Reading the interface between a nanobody and a RelE/ParE family toxin

The target is a bacterial RelE/ParE family toxin from a type II toxin-antitoxin system: MKKLCTKWFKKWAEKALIKRSHLIEAIDNIEKGLSVADLGNNLFKIRVKRSGQGKRSGFRTIVAYRKEDRAIFLYGFGKNEKSNIEKAELHYLKKLGNDLLAIDVQQLEGFLEKQILFDLEVLK

The starting binder is a nanobody: QVQLVESGGGLVQPGRSLRLSCAASGYTLSDSAMAWYRQAPGKQRELVASILSTGLILYADSVKGRFTISRDNGKNTVYLQMNSLKPEDTAVYYCNVILRDYWGQGTQVTVSS

All structures and outcomes here are predictions, with no binding measurements behind them. Residues are numbered sequentially along each chain, without an antibody numbering scheme.

The site is a mostly helical stretch of the target, from Tyr92 to Ile116. In the binder's CDR2 loop, Ser53 hydrogen-bonds to target Asp99, Thr54 rests against target Tyr92 and Leu96, and Leu52, Leu56 and Leu58 gather around target Phe111. In CDR3, Ile98 meets target Ala102 and Leu99 meets target Asn98. In the framework, Tyr37 hydrogen-bonds to target Asp104, while Arg45 and Leu47 make backbone hydrogen bonds to target Gln106. Every substitution below is in the binder.

Trial 1. What happens when L52W/S53Y puts two aromatic rings into CDR2?

Result: The pair comes out behind the starting design in the prediction. Leu52 lay against target Asp99 and Phe111, and Ser53 bonded to that aspartate, but the variant cannot be placed reliably. Crowding is plausible, from either ring or both.

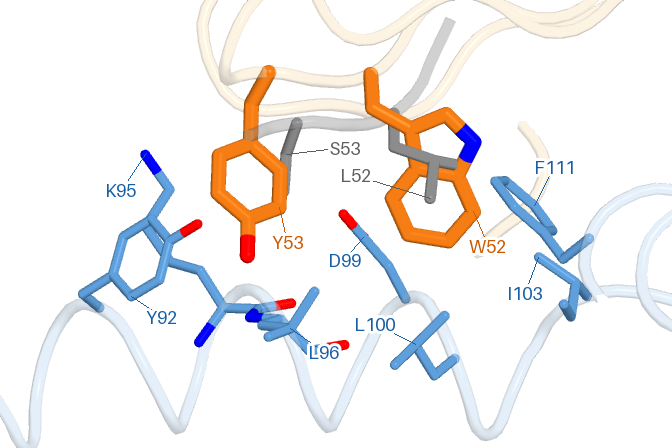
L52W/S53Y is laid onto the earlier pose near target Asp99 and Phe111, with old side chains gray, new ones orange and target residues blue. Only one of the repeated predictions is pictured each time, with dashes for its possible hydrogen bonds; some don't hold up in repeat predictions, and the text doesn't count them.

Trial 2. How does S53W fare, with Leu52 left alone?

Result: It is expected to hurt. No dependable binding arrangement emerges. Tryptophan is bulky and lacks serine's hydroxyl, so it probably cannot reproduce the hydrogen bonding to target Asp99.

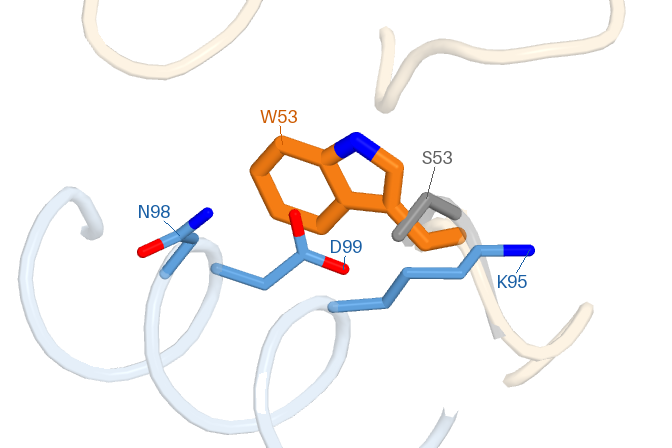
S53W is laid onto the earlier pose beside target Lys95, Asn98 and Asp99.

Trial 3. What does a positive charge do there, with S53K?

Result: It is computed to be strongly unfavorable. Lysine could in principle pair with target Asp99, yet the binder's placement becomes uncertain. The chain may be too long for serine's spot, and nearby target Lys95 may repel it.

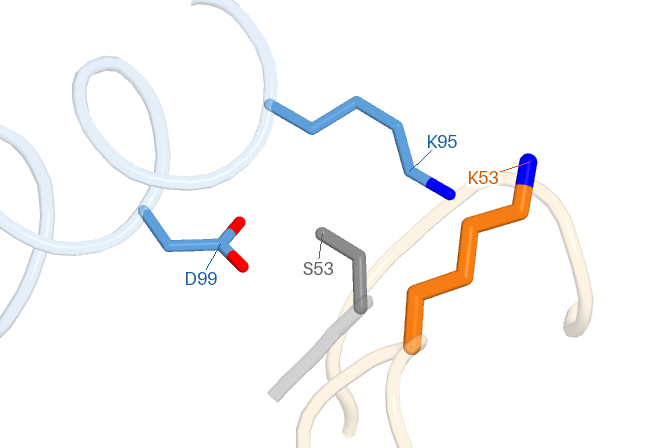
S53K is overlaid on the earlier pose with target Lys95 and Asp99.

Trial 4. What follows from I57V/Y59F, which trims a carbon and a hydroxyl from CDR2?

Result: The prediction puts it behind. Ile57 had no steady target contact and Tyr59 only grazed target Lys114, so the contacts do not explain why the variant lacks a reliable fit.

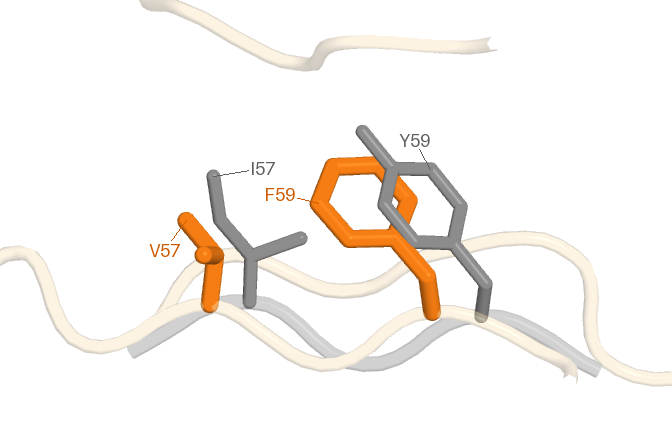
I57V/Y59F is shown with no target residue close enough to draw.

Trial 5. How does a neutral, polar replacement, S53Q, compare?

Result: It is computed to be unfavorable. Glutamine can form hydrogen bonds, but no trustworthy model of the complex results. The bonds to target Asp99 seem to depend on serine's short reach.

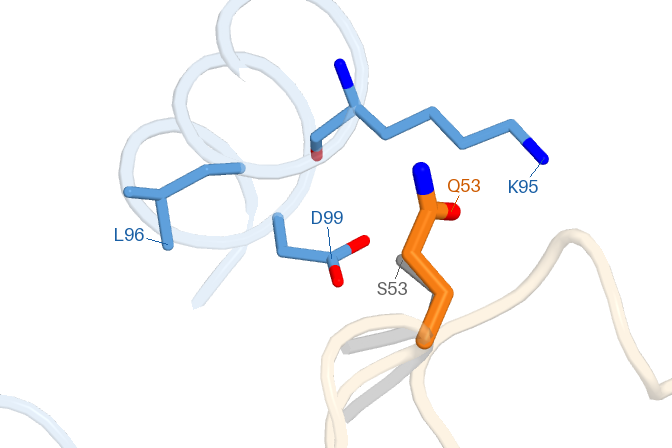
S53Q is shown with target Lys95, Leu96 and Asp99.

Trial 6. What happens when L99R brings a charge into CDR3?

Result: It comes out far ahead in the prediction and becomes the best design so far. Binder Arg99 keeps leucine's contact with target Asn98 and also reaches target Ala102. Its long, positive side chain may suit this polar patch near target Asp99, although no salt bridge appears in this model.

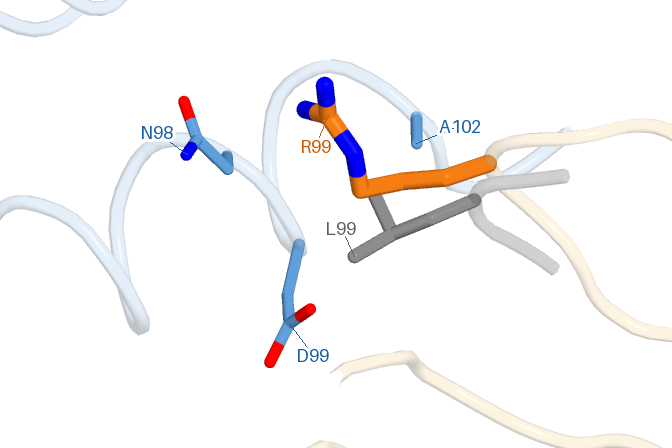
L99R is shown with target Asn98, Asp99 and Ala102.

Trial 7. With Arg99 carried forward, what does S50Q do?

Result: It is expected to hurt badly. Binder Ser50 only brushed target Gln107, and with glutamine there is no convincing docked position. A light contact need not mean there is room for more atoms.

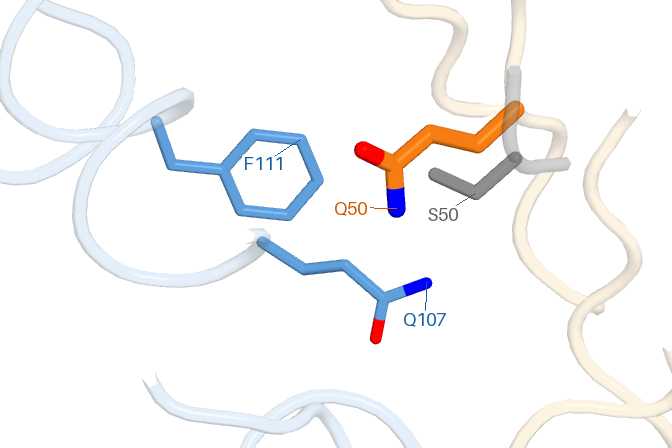
S50Q is shown beside target Gln107 and Phe111.

Trial 8. How does D31K/R100N fare, reversing a charge in CDR1 and removing one in CDR3?

Result: The pair is computed to be favorable, and both substitutions are kept. Neither position touches the target steadily, before or after. Elsewhere, binder Tyr37 gains a hydrogen bond to target Gln107, while Arg99 loses contact with target Ala102. The effect may be indirect, and this trial cannot divide the credit.

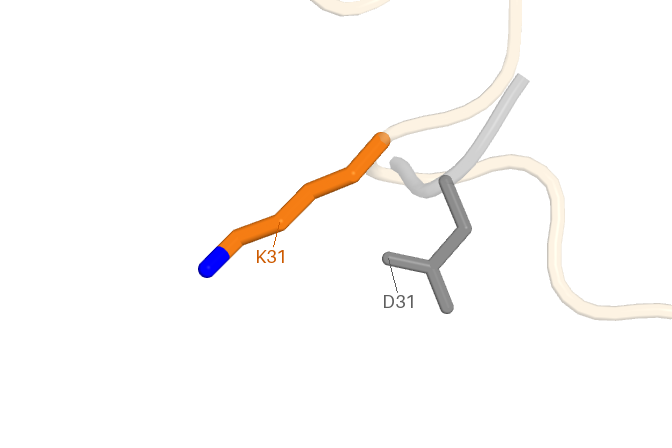
D31K is shown with no target residue near enough to draw.

Trial 9. What if R99I makes that CDR3 position hydrophobic again?

Result: In the prediction it falls behind the best design so far. Arginine lay against target Asn98, whereas isoleucine only skims target Asn98, Asp99 and Ala102. Together with the earlier leucine, this suggests that length or positive charge matters here.

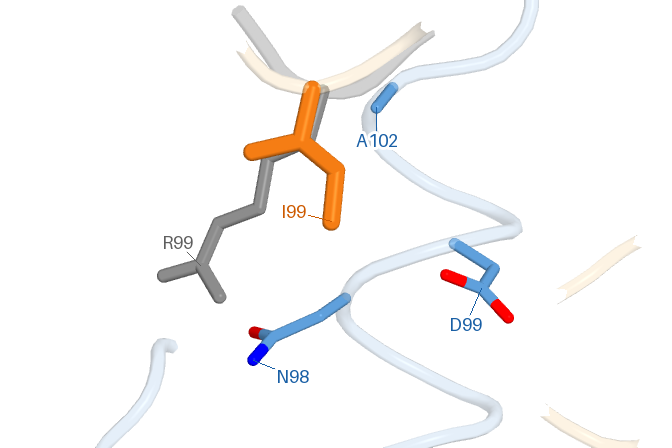
R99I is shown with target Asn98, Asp99 and Ala102.

Trial 10. What comes of T54V, which trades a hydroxyl for a methyl group?

Result: The prediction is essentially unchanged, and Thr54 stays. Valine keeps threonine's current contacts with target Lys95 and Leu96 and adds target Tyr92. Their shared branched shape may matter more than the hydroxyl.

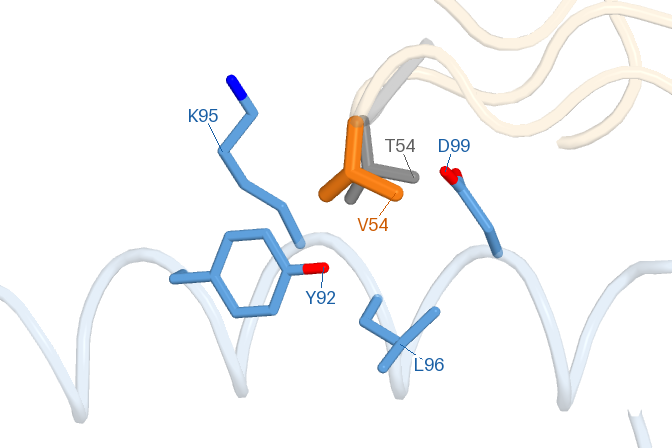
T54V is shown with target Tyr92, Lys95, Leu96 and Asp99.

Trial 11. How does the smaller, polar side chain of L58S fare?

Result: It comes out far behind in the prediction. Leu58 nestled against target Gln107, Gly110, Phe111 and Lys114, and the variant has no well-defined placement. Serine presumably cannot cover that surface as leucine does.

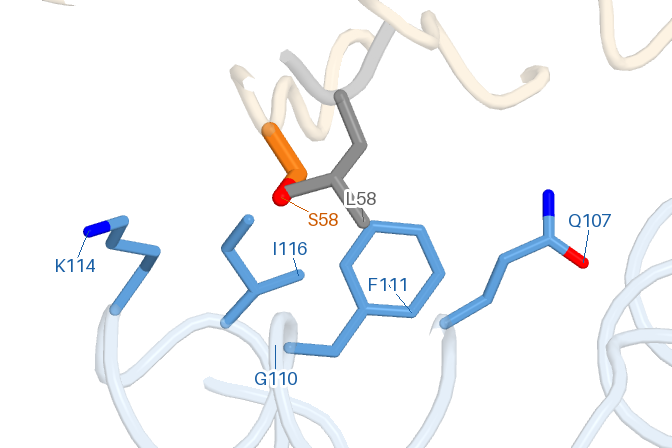
L58S is shown with target Gln107, Gly110, Phe111 and Lys114.

Trial 12. What does S53P/T54N do at two neighboring CDR2 positions?

Result: It is computed to be strongly unfavorable. The original residues bonded to target Asp99 and touched target Lys95 and Leu96; how the new ones sit is unresolved. Proline has neither a hydroxyl nor a backbone NH, which makes it a suspect, but asparagine may contribute.

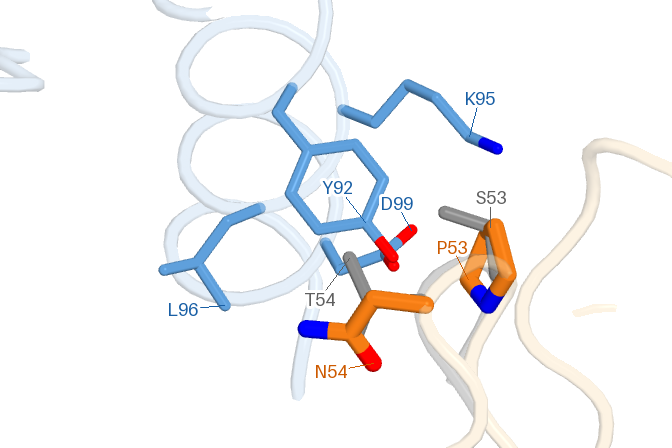
S53P/T54N is laid onto the earlier pose near target Tyr92, Lys95, Leu96 and Asp99.

Trial 13. What about A35K/L56Y, which enlarges a residue in each of CDR1 and CDR2?

Result: The pair is expected to hurt greatly. Ala35 had no steady target contact, while Leu56 lay against target Phe111 and Ile116. The variant cannot be positioned with confidence. Lysine might disturb the nanobody itself, or tyrosine might overfill the patch.

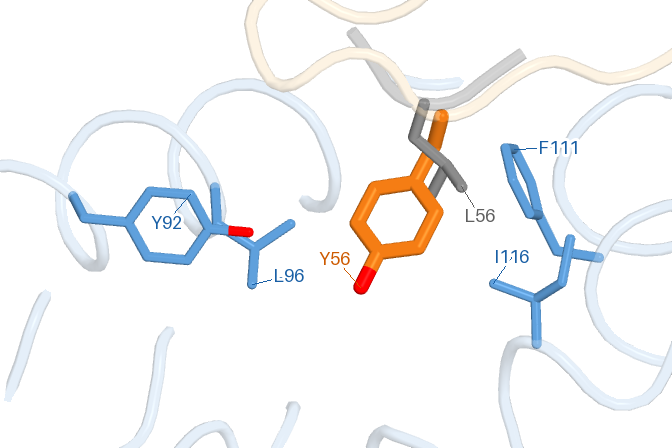
L56Y is shown with target Tyr92, Leu96, Phe111 and Ile116.

Trial 14. What happens when L56I moves the branch point of that side chain?

Result: It is expected to help, and it joins the best design so far. Isoleucine touches target Phe111 and Ile116 just as leucine did. Its shape may fit this hydrophobic patch more closely, though the unchanged partners leave the reason open.

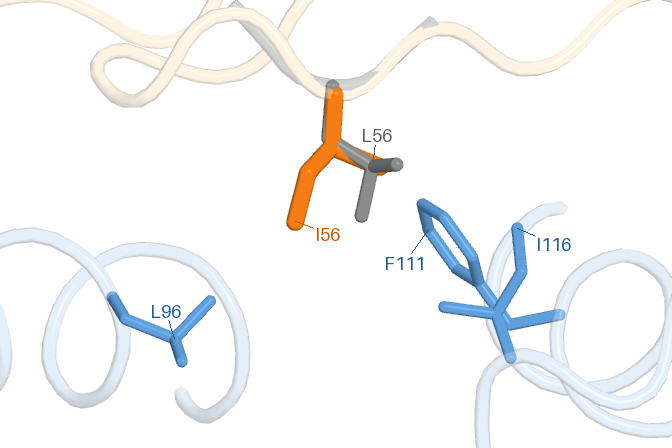
L56I is shown with target Leu96, Phe111 and Ile116.

Trial 15. How does a flexible hydrophobic residue, S50M, compare?

Result: The prediction places it behind. Ser50, which by now hydrogen-bonds to target Gln107, gives way to a methionine touching target Ile103, Gln107 and Phe111. Meanwhile, binder Tyr37 loses its bond to target Asp104, and Arg45 and Leu47 lose theirs to target Gln106. The added bulk seems to gain packing at the framework's expense.

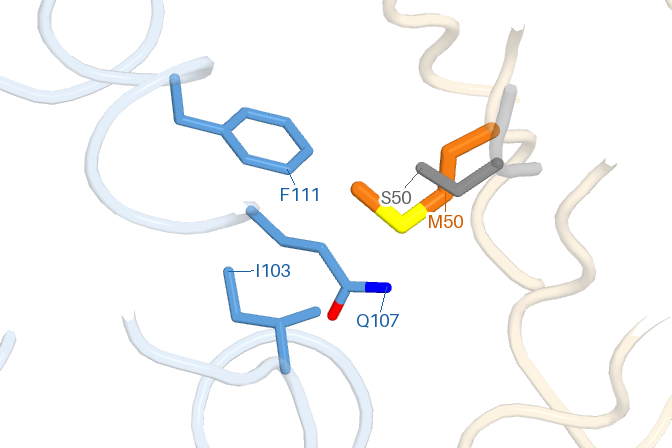
S50M is shown with target Ile103, Gln107 and Phe111.

Trial 16. What does A33P do in CDR1?

Result: It is computed to be unfavorable. Proline rests on target Asp99, which alanine only grazed. That aspartate also gains a backbone hydrogen bond with binder Thr54 and a salt bridge with binder Arg99, and Ile98 reaches target Gln107. However, Arg45 loses its backbone bond to target Gln106, and Ile56 leaves target Phe111. These losses may outweigh the gains.

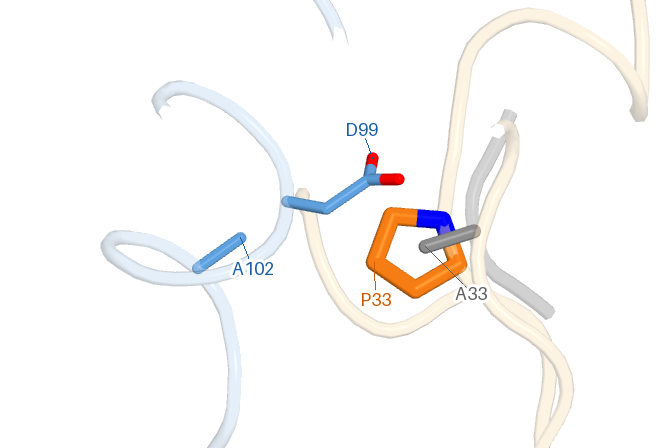
A33P is shown with target Asp99 and Ala102.

Trial 17. What happens when K31D restores the original aspartate?

Result: It comes out about level in the prediction, so Lys31 stays. Where lysine had no steady contact, aspartate touches target Lys95 and forms a salt bridge with it. Binder Arg99 also pairs with target Asp99, yet there is no net benefit. This indifference at position 31 suggests that R100N mattered more in trial 8.

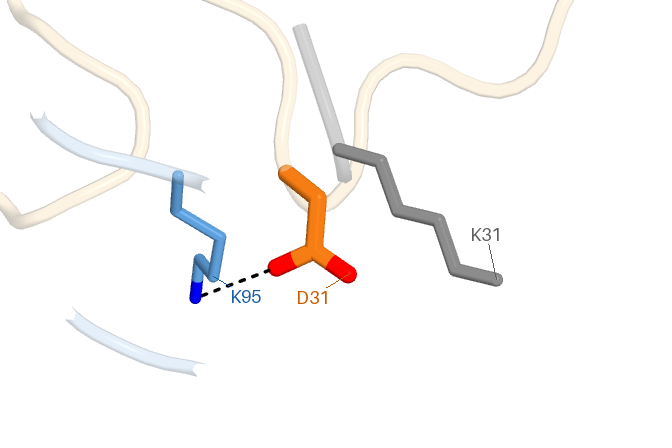
K31D is shown beside target Lys95.

The best design overall carries D31K/L56I/L99R/R100N: QVQLVESGGGLVQPGRSLRLSCAASGYTLSKSAMAWYRQAPGKQRELVASILSTGIILYADSVKGRFTISRDNGKNTVYLQMNSLKPEDTAVYYCNVIRNDYWGQGTQVTVSS

It comes out far ahead of the start in the prediction, and its interface is modelled with confidence.

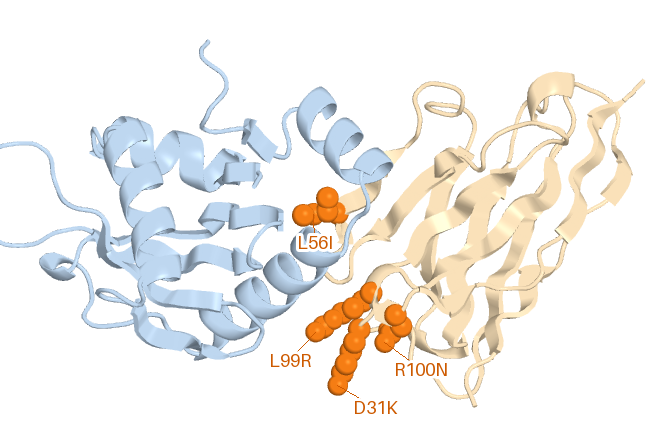
The final complex is shown with the target pale blue, the binder pale orange and side chains that differ from the start as orange spheres.

What does this target want from a binder? The predictions favor aliphatic side chains around target Phe111, supplied by binder Leu52, Ile56 and Leu58. They favor serine at binder positions 50 and 53, hydrogen-bonded to target Gln107 and Asp99 respectively. Binder position 54 accepts threonine or valine against target Lys95 and Leu96. In CDR3, Ile98 covers target Ala102, and arginine at position 99, beside target Asn98, is preferred to leucine or isoleucine. Binder Asn100 appears useful despite having no steady target contact.

The predictions also favor preserving the framework hydrogen bonds from Tyr37, Arg45 and Leu47 to target Asp104 and Gln106. They argue against larger side chains at binder positions 50 and 53, against shrinking Leu58 to serine, and against new contacts that come at the cost of the framework bonds or the packing around target Phe111.